An antibody Fv against a Desulfosporosinus helix-turn-helix protein

A proline sits at the start of a helix in the target, an HTH cro/C1-type domain-containing protein from Desulfosporosinus, just after a loop of polar and acidic residues. The site takes in this stretch and a methionine-bearing, lysine-rich surface near the N-terminus.

Target sequence: MSIGRIISMNIKFFRKSKRLTQEMLAEKVEVSSVYISYIERGSKVPSLELLERISNALGVNPALLLFQENDPKDLEIKKLVGTVSGLEKSTIQFINEMVIAFLNFKDPTHS

Starting antibody Fv: VH: QVQLQESGPGLVAPSQSLSITCTVSGFSLTSYGVNWVRQPPGKGLEWLGMITSSGSTYYNSALKSRLSISKDNSKSQVFLKMNSLHTDDTARYYCARNVFLVMDYWGQGTTVTVSS VL: DIVLTQSPASLSASVGETVTITCRASGNIGEGLAWYQQKQGKSPQLLVYYADYLEDGVPSRFSGSGSGTQYSLKINSLQPDDFGSYYCQHFSTVPYTFGGGTKLEIK

Structure prediction before any mutation:
Amino acid sequence: MSIGRIISMNIKFFRKSKRLTQEMLAEKVEVSSVYISYIERGSKVPSLELLERISNALGVNPALLLFQENDPKDLEIKKLVGTVSGLEKSTIQFINEMVIAFLNFKDPTHS
Amino acid sequence: QVQLQESGPGLVAPSQSLSITCTVSGFSLTSYGVNWVRQPPGKGLEWLGMITSSGSTYYNSALKSRLSISKDNSKSQVFLKMNSLHTDDTARYYCARNVFLVMDYWGQGTTVTVSS
Amino acid sequence: DIVLTQSPASLSASVGETVTITCRASGNIGEGLAWYQQKQGKSPQLLVYYADYLEDGVPSRFSGSGSGTQYSLKINSLQPDDFGSYYCQHFSTVPYTFGGGTKLEIK
């Protein structure tokens, strides 16, 4: 699978995870919605500069747009990133504290 | 060229165990996982489980208590074991390479008949 | 577990026709769906992954679509080589499951 196809699939994944339409993403990165559609279908490959703007608009590190899941757990982690990446820092911190509290309750032998 | 080949016992008695070996070539088991899928005669496909490149295993919920998947990276082999066989376990058994959580290359399959 | 309901179970069509096979999921699978073709006596072959991405070497007359719980495989301008069985499979969560299959016969 080409790097261009990986990028297309990840842009679509994180855009949908943030509940953005193609039009909303296009507005954020200052391109046409048709061009976003071409990128997500794999008929156009974004420049590195546009890829960076897209990653910023999606609230994810550009490296995640190159990520390829090979383990079912990787997909679940990618879903979690998509869910939380657009939230405020304080909200993410609170969610992390809840996760830690849950893990301590479930396995109290791990500090 | 990517290839997978299943090798199994052919005929097995009920209540016994099934062991099938998937031998792979053209790729490394440290880079790609492998799925197991079966197909009873004249019926559809049923996912059995997988082993990832790192060695994590995942199983069909209904069969989990009877299944074990393991591998030997240095021999390029993946192993399926199924205990407590029933005649309903008669099927063609496939191994398939995992890529992006889908199955891009399949072996030709091996038929296992469970009969007394 | 996610159940995939494929329809129709069987279908006859003539060369040159366009056919559509559907796959309905019991829960949202987030486009984590693949389509496989199995010709009689052969192993399955990947056609489509992530609902609408075509595997390399698959003719462009095949296309996948859908989102949420509803997915389709469309075959334009049916060829004699296209008959066989078609299966959808989800990979959105473990365990993976297949649809019941669609047998496509040429009239």

Binder residues carry H: or L: for the heavy or light chain, and target residues have no prefix, so the proline is P72. Numbering runs sequentially along each chain and follows no antibody scheme. Every structure and effect here comes from a computed model of the interface, not from measurement. Each mutant is built on the running best and compared with it.

We begin with H:L101V in CDR-H3, where the leucine lies against E69, N70, D71, P72 and L75. The mutant is predicted to bind far more weakly. Valine keeps no steady contact with the target; one carbon shorter and branched close to the backbone, it probably cannot reach the surface leucine covers.

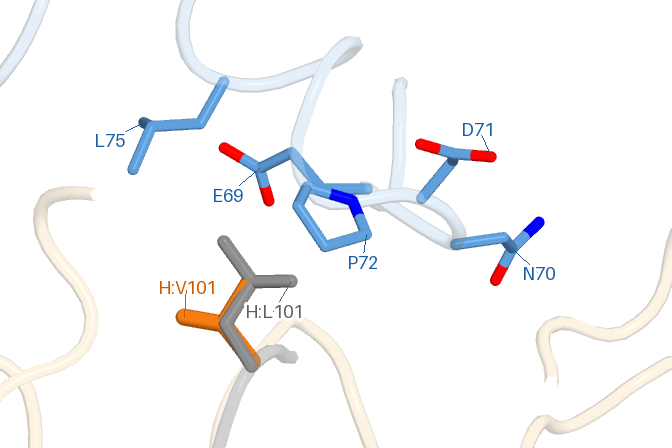
H:L101V beside E69, N70, D71, P72 and L75, with the old side chain gray, the new one orange and target residues blue. The close-ups each come from a single predicted structure, whose polar contacts are dashed; the text follows the consensus of the predictions, so the two can differ.

L:G32F replaces a CDR-L1 glycine that has no lasting target contact. The modelled interface improves, and this becomes the running best. The new ring rests on F13, L75 and K79, and L:S92 gains another hydrogen bond to K79. Phenylalanine likely fills vacant space over a greasy patch, to which the hydrocarbon stem of a lysine can contribute.

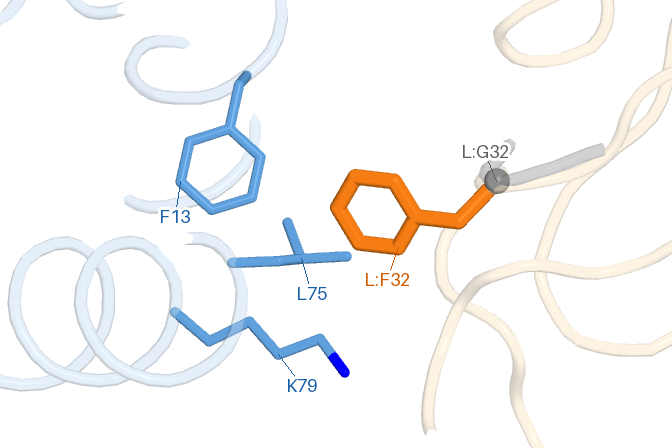
L:G32F with F13, L75 and K79.

H:F100M+H:L101R changes neighbors in CDR-H3. The phenylalanine touches M1, I6, M9, Q68 and E69, and the leucine touches E69, D71, P72 and L75. Predicted binding is reduced. Methionine keeps the ring's partners, while arginine forms a salt bridge with E69 but leaves D71 and P72. L:F32 and L:S92 also let go of K79. The new charge pair may not repay those losses, though neither swap is tested alone.

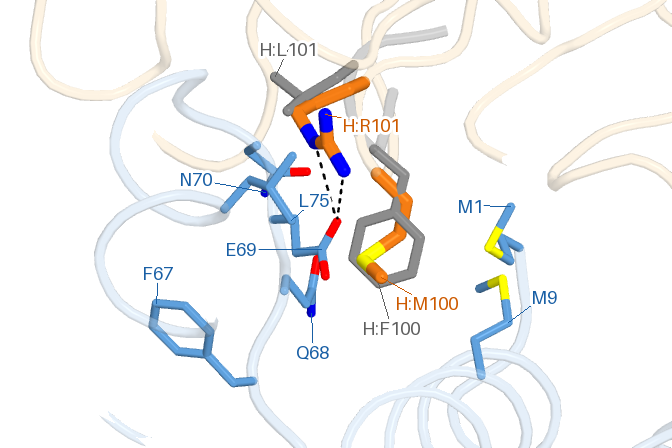
H:F100M+H:L101R with M1, M9, Q68, E69, N70 and L75.

Next is H:Y58R+H:F100H+L:D52Y+L:L54W. In CDR-H2, H:Y58 hydrogen-bonds to D71 and lies against D71 and P72, while H:F100 sits as before. In CDR-L2, L:D52 pairs with K12 and L:L54 grazes R5. The modelled interface deteriorates sharply. Arginine pairs with D71 but abandons P72, histidine loses M9 and E69, and tyrosine merely leans on K12; tryptophan makes a backbone hydrogen bond to R5. Losing the cover on P72 and the salt bridge to K12 could both matter.

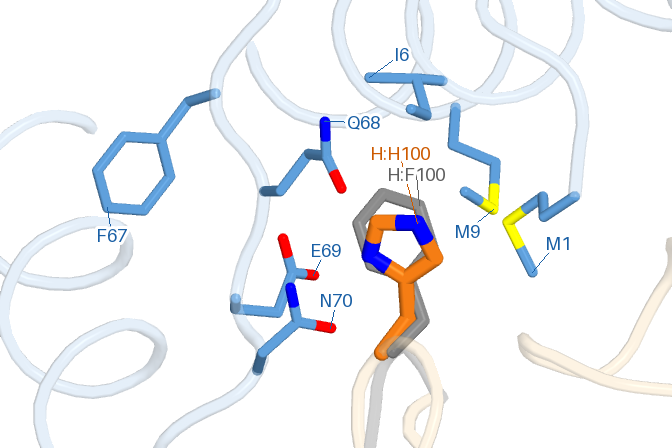
H:F100H with M1, I6, M9, Q68, E69 and N70.

H:F100N on its own puts a small amide in place of the ring spanning M1, I6, M9, Q68 and E69. The swap is predicted to be harmless, and the running best stays. Asparagine touches only M1, so the ring's broad contact apparently contributes less than its extent suggests.

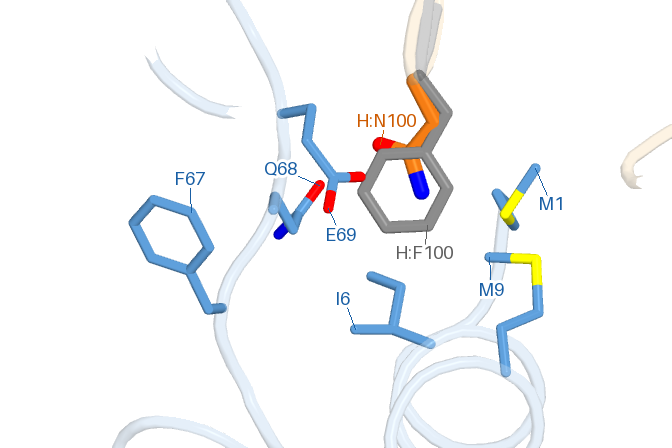
H:F100N with M1, I6, M9, Q68 and E69.

H:S56D alters a CDR-H2 serine that brushes D71. Predicted binding is essentially unchanged, and the swap is not kept. The aspartate brings a negative charge near D71, but perhaps water screens the repulsion at this edge.

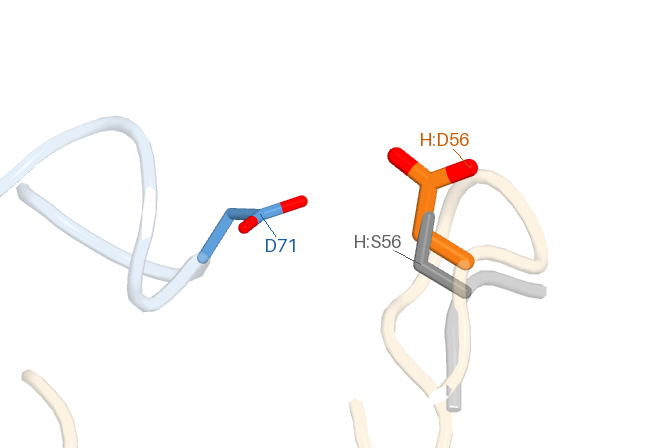
H:S56D beside D71.

In H:Y32N+H:S54G+H:F100N+L:S92N, the CDR-H1 tyrosine has no steady contact, H:S54 skims D71, H:F100 spans its usual patch, and L:S92 in CDR-L3 hydrogen-bonds to K79. This mutant is expected to be a stronger binder, and all four swaps enter the running best. H:N32 and H:G54 stay clear of the target, L:N92 retains the bonds to K79, and H:N100 touches M1 and bonds to the E69 backbone. That bond may help, but H:F100N alone was neutral, so no single swap can take the credit.

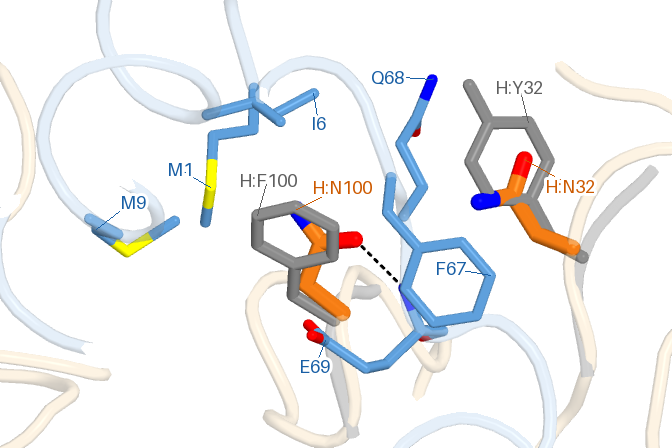
H:F100N+H:Y32N with M1, I6, M9, Q68 and E69.

H:Y58R+H:L101F+L:N92L+L:Y96H changes the tyrosine on D71 and P72, the leucine beside it, the asparagine bonded to K79, and a CDR-L3 tyrosine just reaching P72. Predicted binding is greatly reduced. The model cannot place the Fv with confidence, so there are no new contacts to interpret. Three of the swaps surround P72, and disturbing that fit is only a guess at the cause.

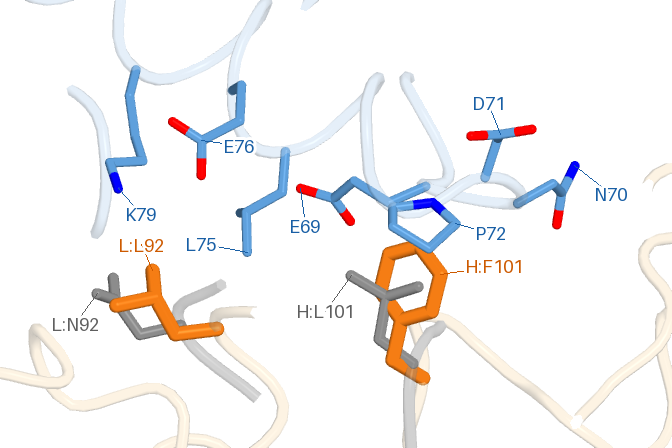
H:L101F+L:N92L with E69, D71, P72, L75 and K79.

H:L101D+L:F32S+L:D56Q+L:N92D replaces the leucine on P72 and L75, the ring on F13, L75 and K79, an aspartate paired with R5, and the asparagine holding K79. The result is expected to be a much weaker binder. H:D101 sits near the like-charged E69, L:S32 hardly reaches L75, and L:Q56 loses R5. L:D92 does form a salt bridge with K79, but this probably cannot offset so much lost hydrophobic contact.

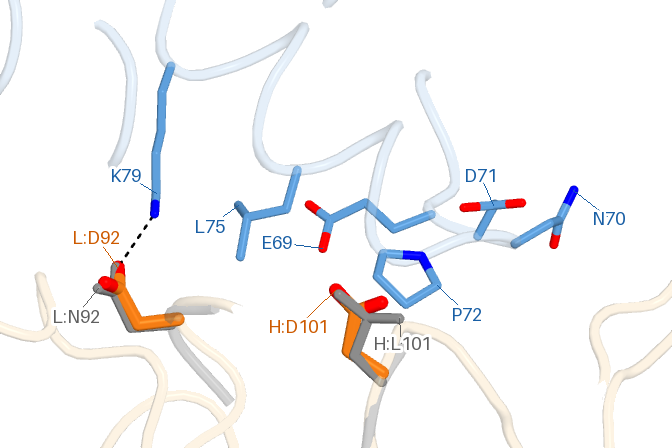
H:L101D+L:N92D with E69, D71, P72, L75 and K79.

L:Y50L+L:Y53L exchanges two CDR-L2 tyrosines. L:Y50 rests on M9 and hydrogen-bonds to E69; L:Y53 lies across R5, M9 and K12 and bonds to the backbone of S8 and E40. The pair is predicted to be very harmful. Both leucines contact only K12, and H:N98 loses its bond to the N70 backbone. Tyrosine offers a flat face and a hydroxyl together, and leucine seems unable to stand in at one or both positions.

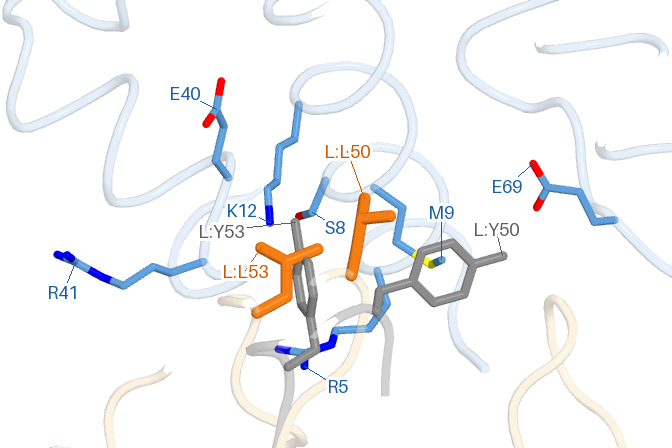
L:Y50L+L:Y53L with R5, S8, M9, K12, E40 and E69.

L:Y96W enlarges the ring that only just meets P72. The modelled interface is no better or worse, so tyrosine stays. Tryptophan does settle against P72, but may add little where other residues already cover the proline.

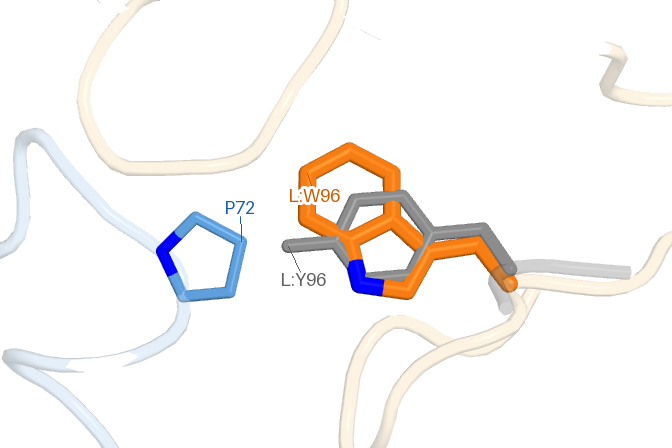
L:Y96W beside P72.

H:S53T adds a methyl group to a CDR-H2 serine in glancing contact with N70. Predicted binding holds level, and the swap is left behind. Threonine makes no steady contact, as might be expected at the rim of a site.

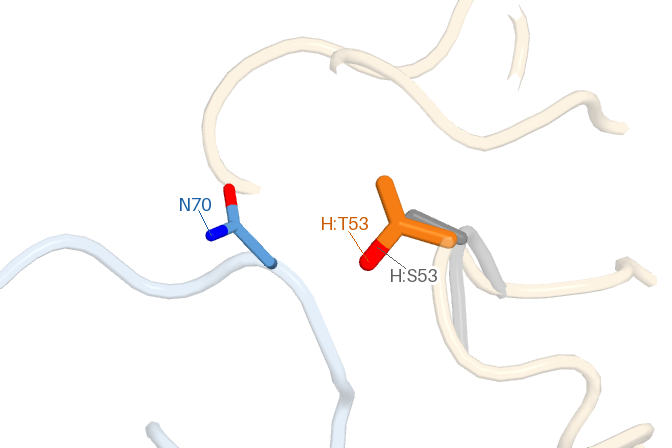
H:S53T beside N70.

H:S53T+H:Y58W+L:F32W+L:Y49R repeats that swap and changes three aromatics: H:Y58 on D71 and P72, L:F32 on F13, L75 and K79, and the framework residue L:Y49, which lies on M1, R5 and M9 and hydrogen-bonds to R5. The mutant is predicted to bind much more weakly. Both tryptophans keep their predecessors' contacts, but L:R49 puts positive charge beside R5. Bonds to R5, S8 and N70 disappear, although L:E55 gains a salt bridge with R5. Repulsion is a plausible cause, but crowding by the larger rings is not excluded.

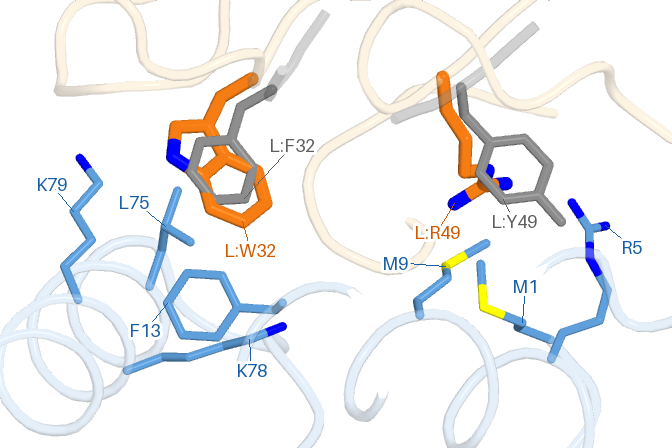
L:F32W+L:Y49R with M1, R5, M9, F13, L75 and K79.

H:N98G+H:N100F+L:F32G+L:N92S removes the asparagine bonded to the N70 backbone and restores starting residues at positions now touching M1 and E69, the F13 patch, and K79. The modelled interface deteriorates severely. Neither glycine holds the target, L:S92 keeps only its backbone bond to K79, and H:F100 regains its broad contact. Losing L:F32 probably accounts for part of the drop, since adding it alone helped.

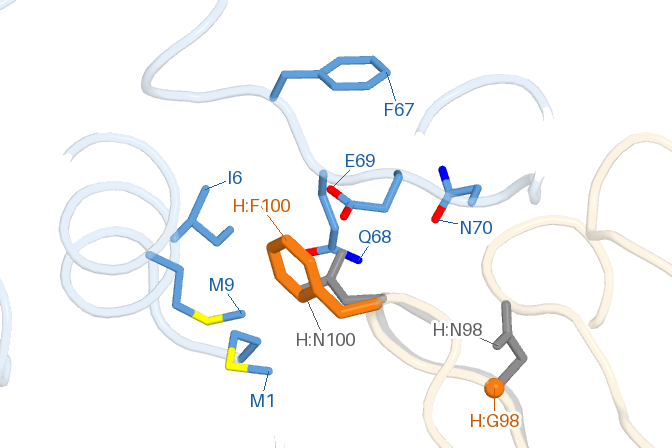
H:N100F+H:N98G with M1, I6, M9, Q68, E69 and N70.

H:S31H changes a CDR-H1 serine at the fringe of N70. It is predicted to be harmless and is not carried forward. Histidine remains just as peripheral, and a hydrogen bond that appears between H:S56 and D71 brings no evident gain.

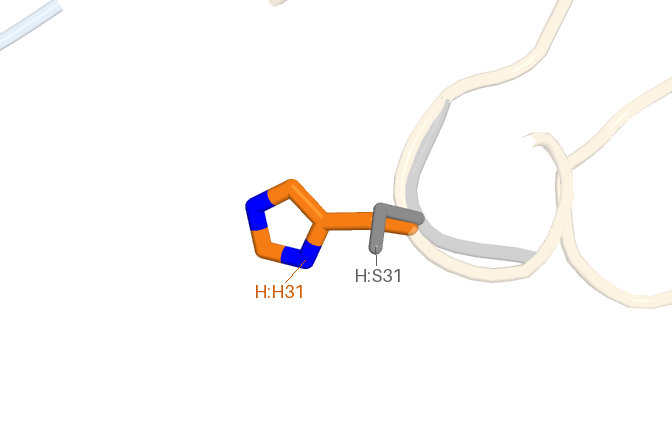
H:S31H, with no target residue near enough to draw.

L:G30N+L:F91Y alters a CDR-L1 glycine without steady contact and a CDR-L3 phenylalanine that grazes L75. Predicted binding is improved, and both swaps join the running best. L:N30 lightly touches K79, L:Y91 still only grazes L75, and H:S56 bonds to D71. That bond also appeared in the neutral H:S31H mutant, so the contacts do not explain this gain.

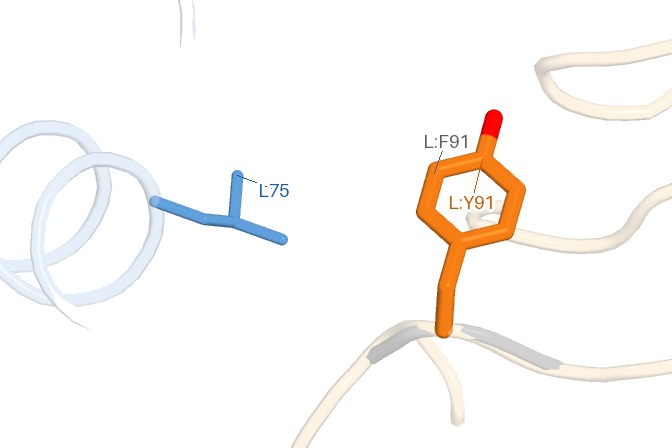
L:F91Y beside L75.

L:Y96W returns on this new background, where the tyrosine again scarcely meets P72. Predicted binding is unchanged, and the running best stands. Tryptophan lies against the proline as before, reinforcing the impression that extra contact from this side adds little.

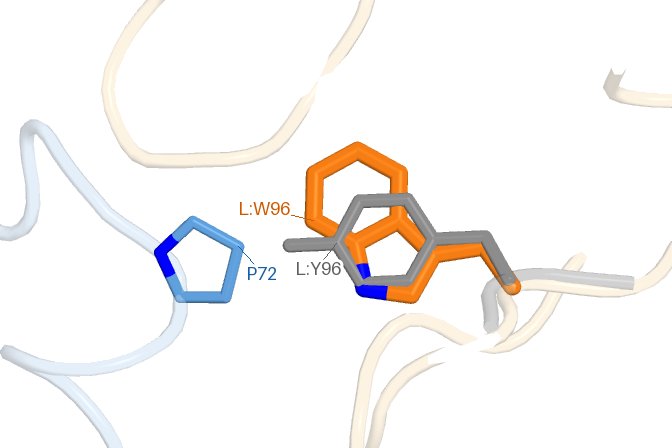
L:Y96W with P72.

H:Y58K+H:L101N replaces the tyrosine on D71 and P72 and the leucine on E69, D71, P72 and L75. This mutant is expected to be a weaker binder. Lysine finds no steady partner despite the nearby acid, asparagine only skims the leucine's surface, and the bonds from H:S56 to D71 and H:N100 to E69 are lost. Polar side chains probably leave P72 poorly covered.

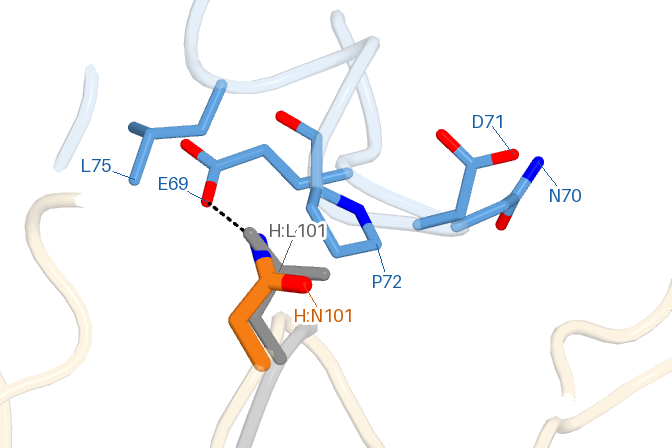
H:L101N with E69, N70, D71, P72 and L75.

The overall best is H:Y32N+H:S54G+H:F100N+L:G30N+L:G32F+L:F91Y+L:S92N. It is predicted to bind far more tightly than the start, with a confidently modelled interface.

Final sequence: VH: QVQLQESGPGLVAPSQSLSITCTVSGFSLTSNGVNWVRQPPGKGLEWLGMITSGGSTYYNSALKSRLSISKDNSKSQVFLKMNSLHTDDTARYYCARNVNLVMDYWGQGTTVTVSS VL: DIVLTQSPASLSASVGETVTITCRASGNINEFLAWYQQKQGKSPQLLVYYADYLEDGVPSRFSGSGSGTQYSLKINSLQPDDFGSYYCQHYNTVPYTFGGGTKLEIK

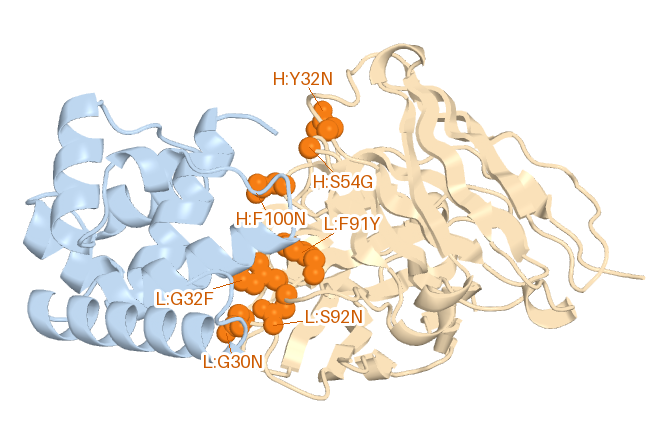
The final complex, with the target pale blue, the binder pale orange and side chains that differ from the start as orange spheres.

The predictions favor hydrophobic cover for P72, L75 and F13. Leucine at H:101 and phenylalanine at L:32 have the clearest support, since each is tested by a single swap. Every mutant that replaces H:L101 fares worse, though only valine is tried alone. Tyrosine at H:58 appears to suit D71 and P72 by offering both a hydrogen bond and a ring.

Around R5, M9 and K12, the predictions favor keeping tyrosines at L:49, L:50 and L:53, with acids at L:31, L:52 and L:56 facing K16, K12 and R5. This evidence comes from combined swaps, and for L:E31 from contacts alone. Small polar residues suit L:92, beside K79, and H:100, beside E69, where a ring is unnecessary.

The changes to avoid are shortening H:101, stripping the ring from L:32, placing positive charge beside R5, and trading hydrophobic contact for a salt bridge. The single swaps tried at H:31, H:53, H:56 and L:96 are tolerated but bring no predicted benefit.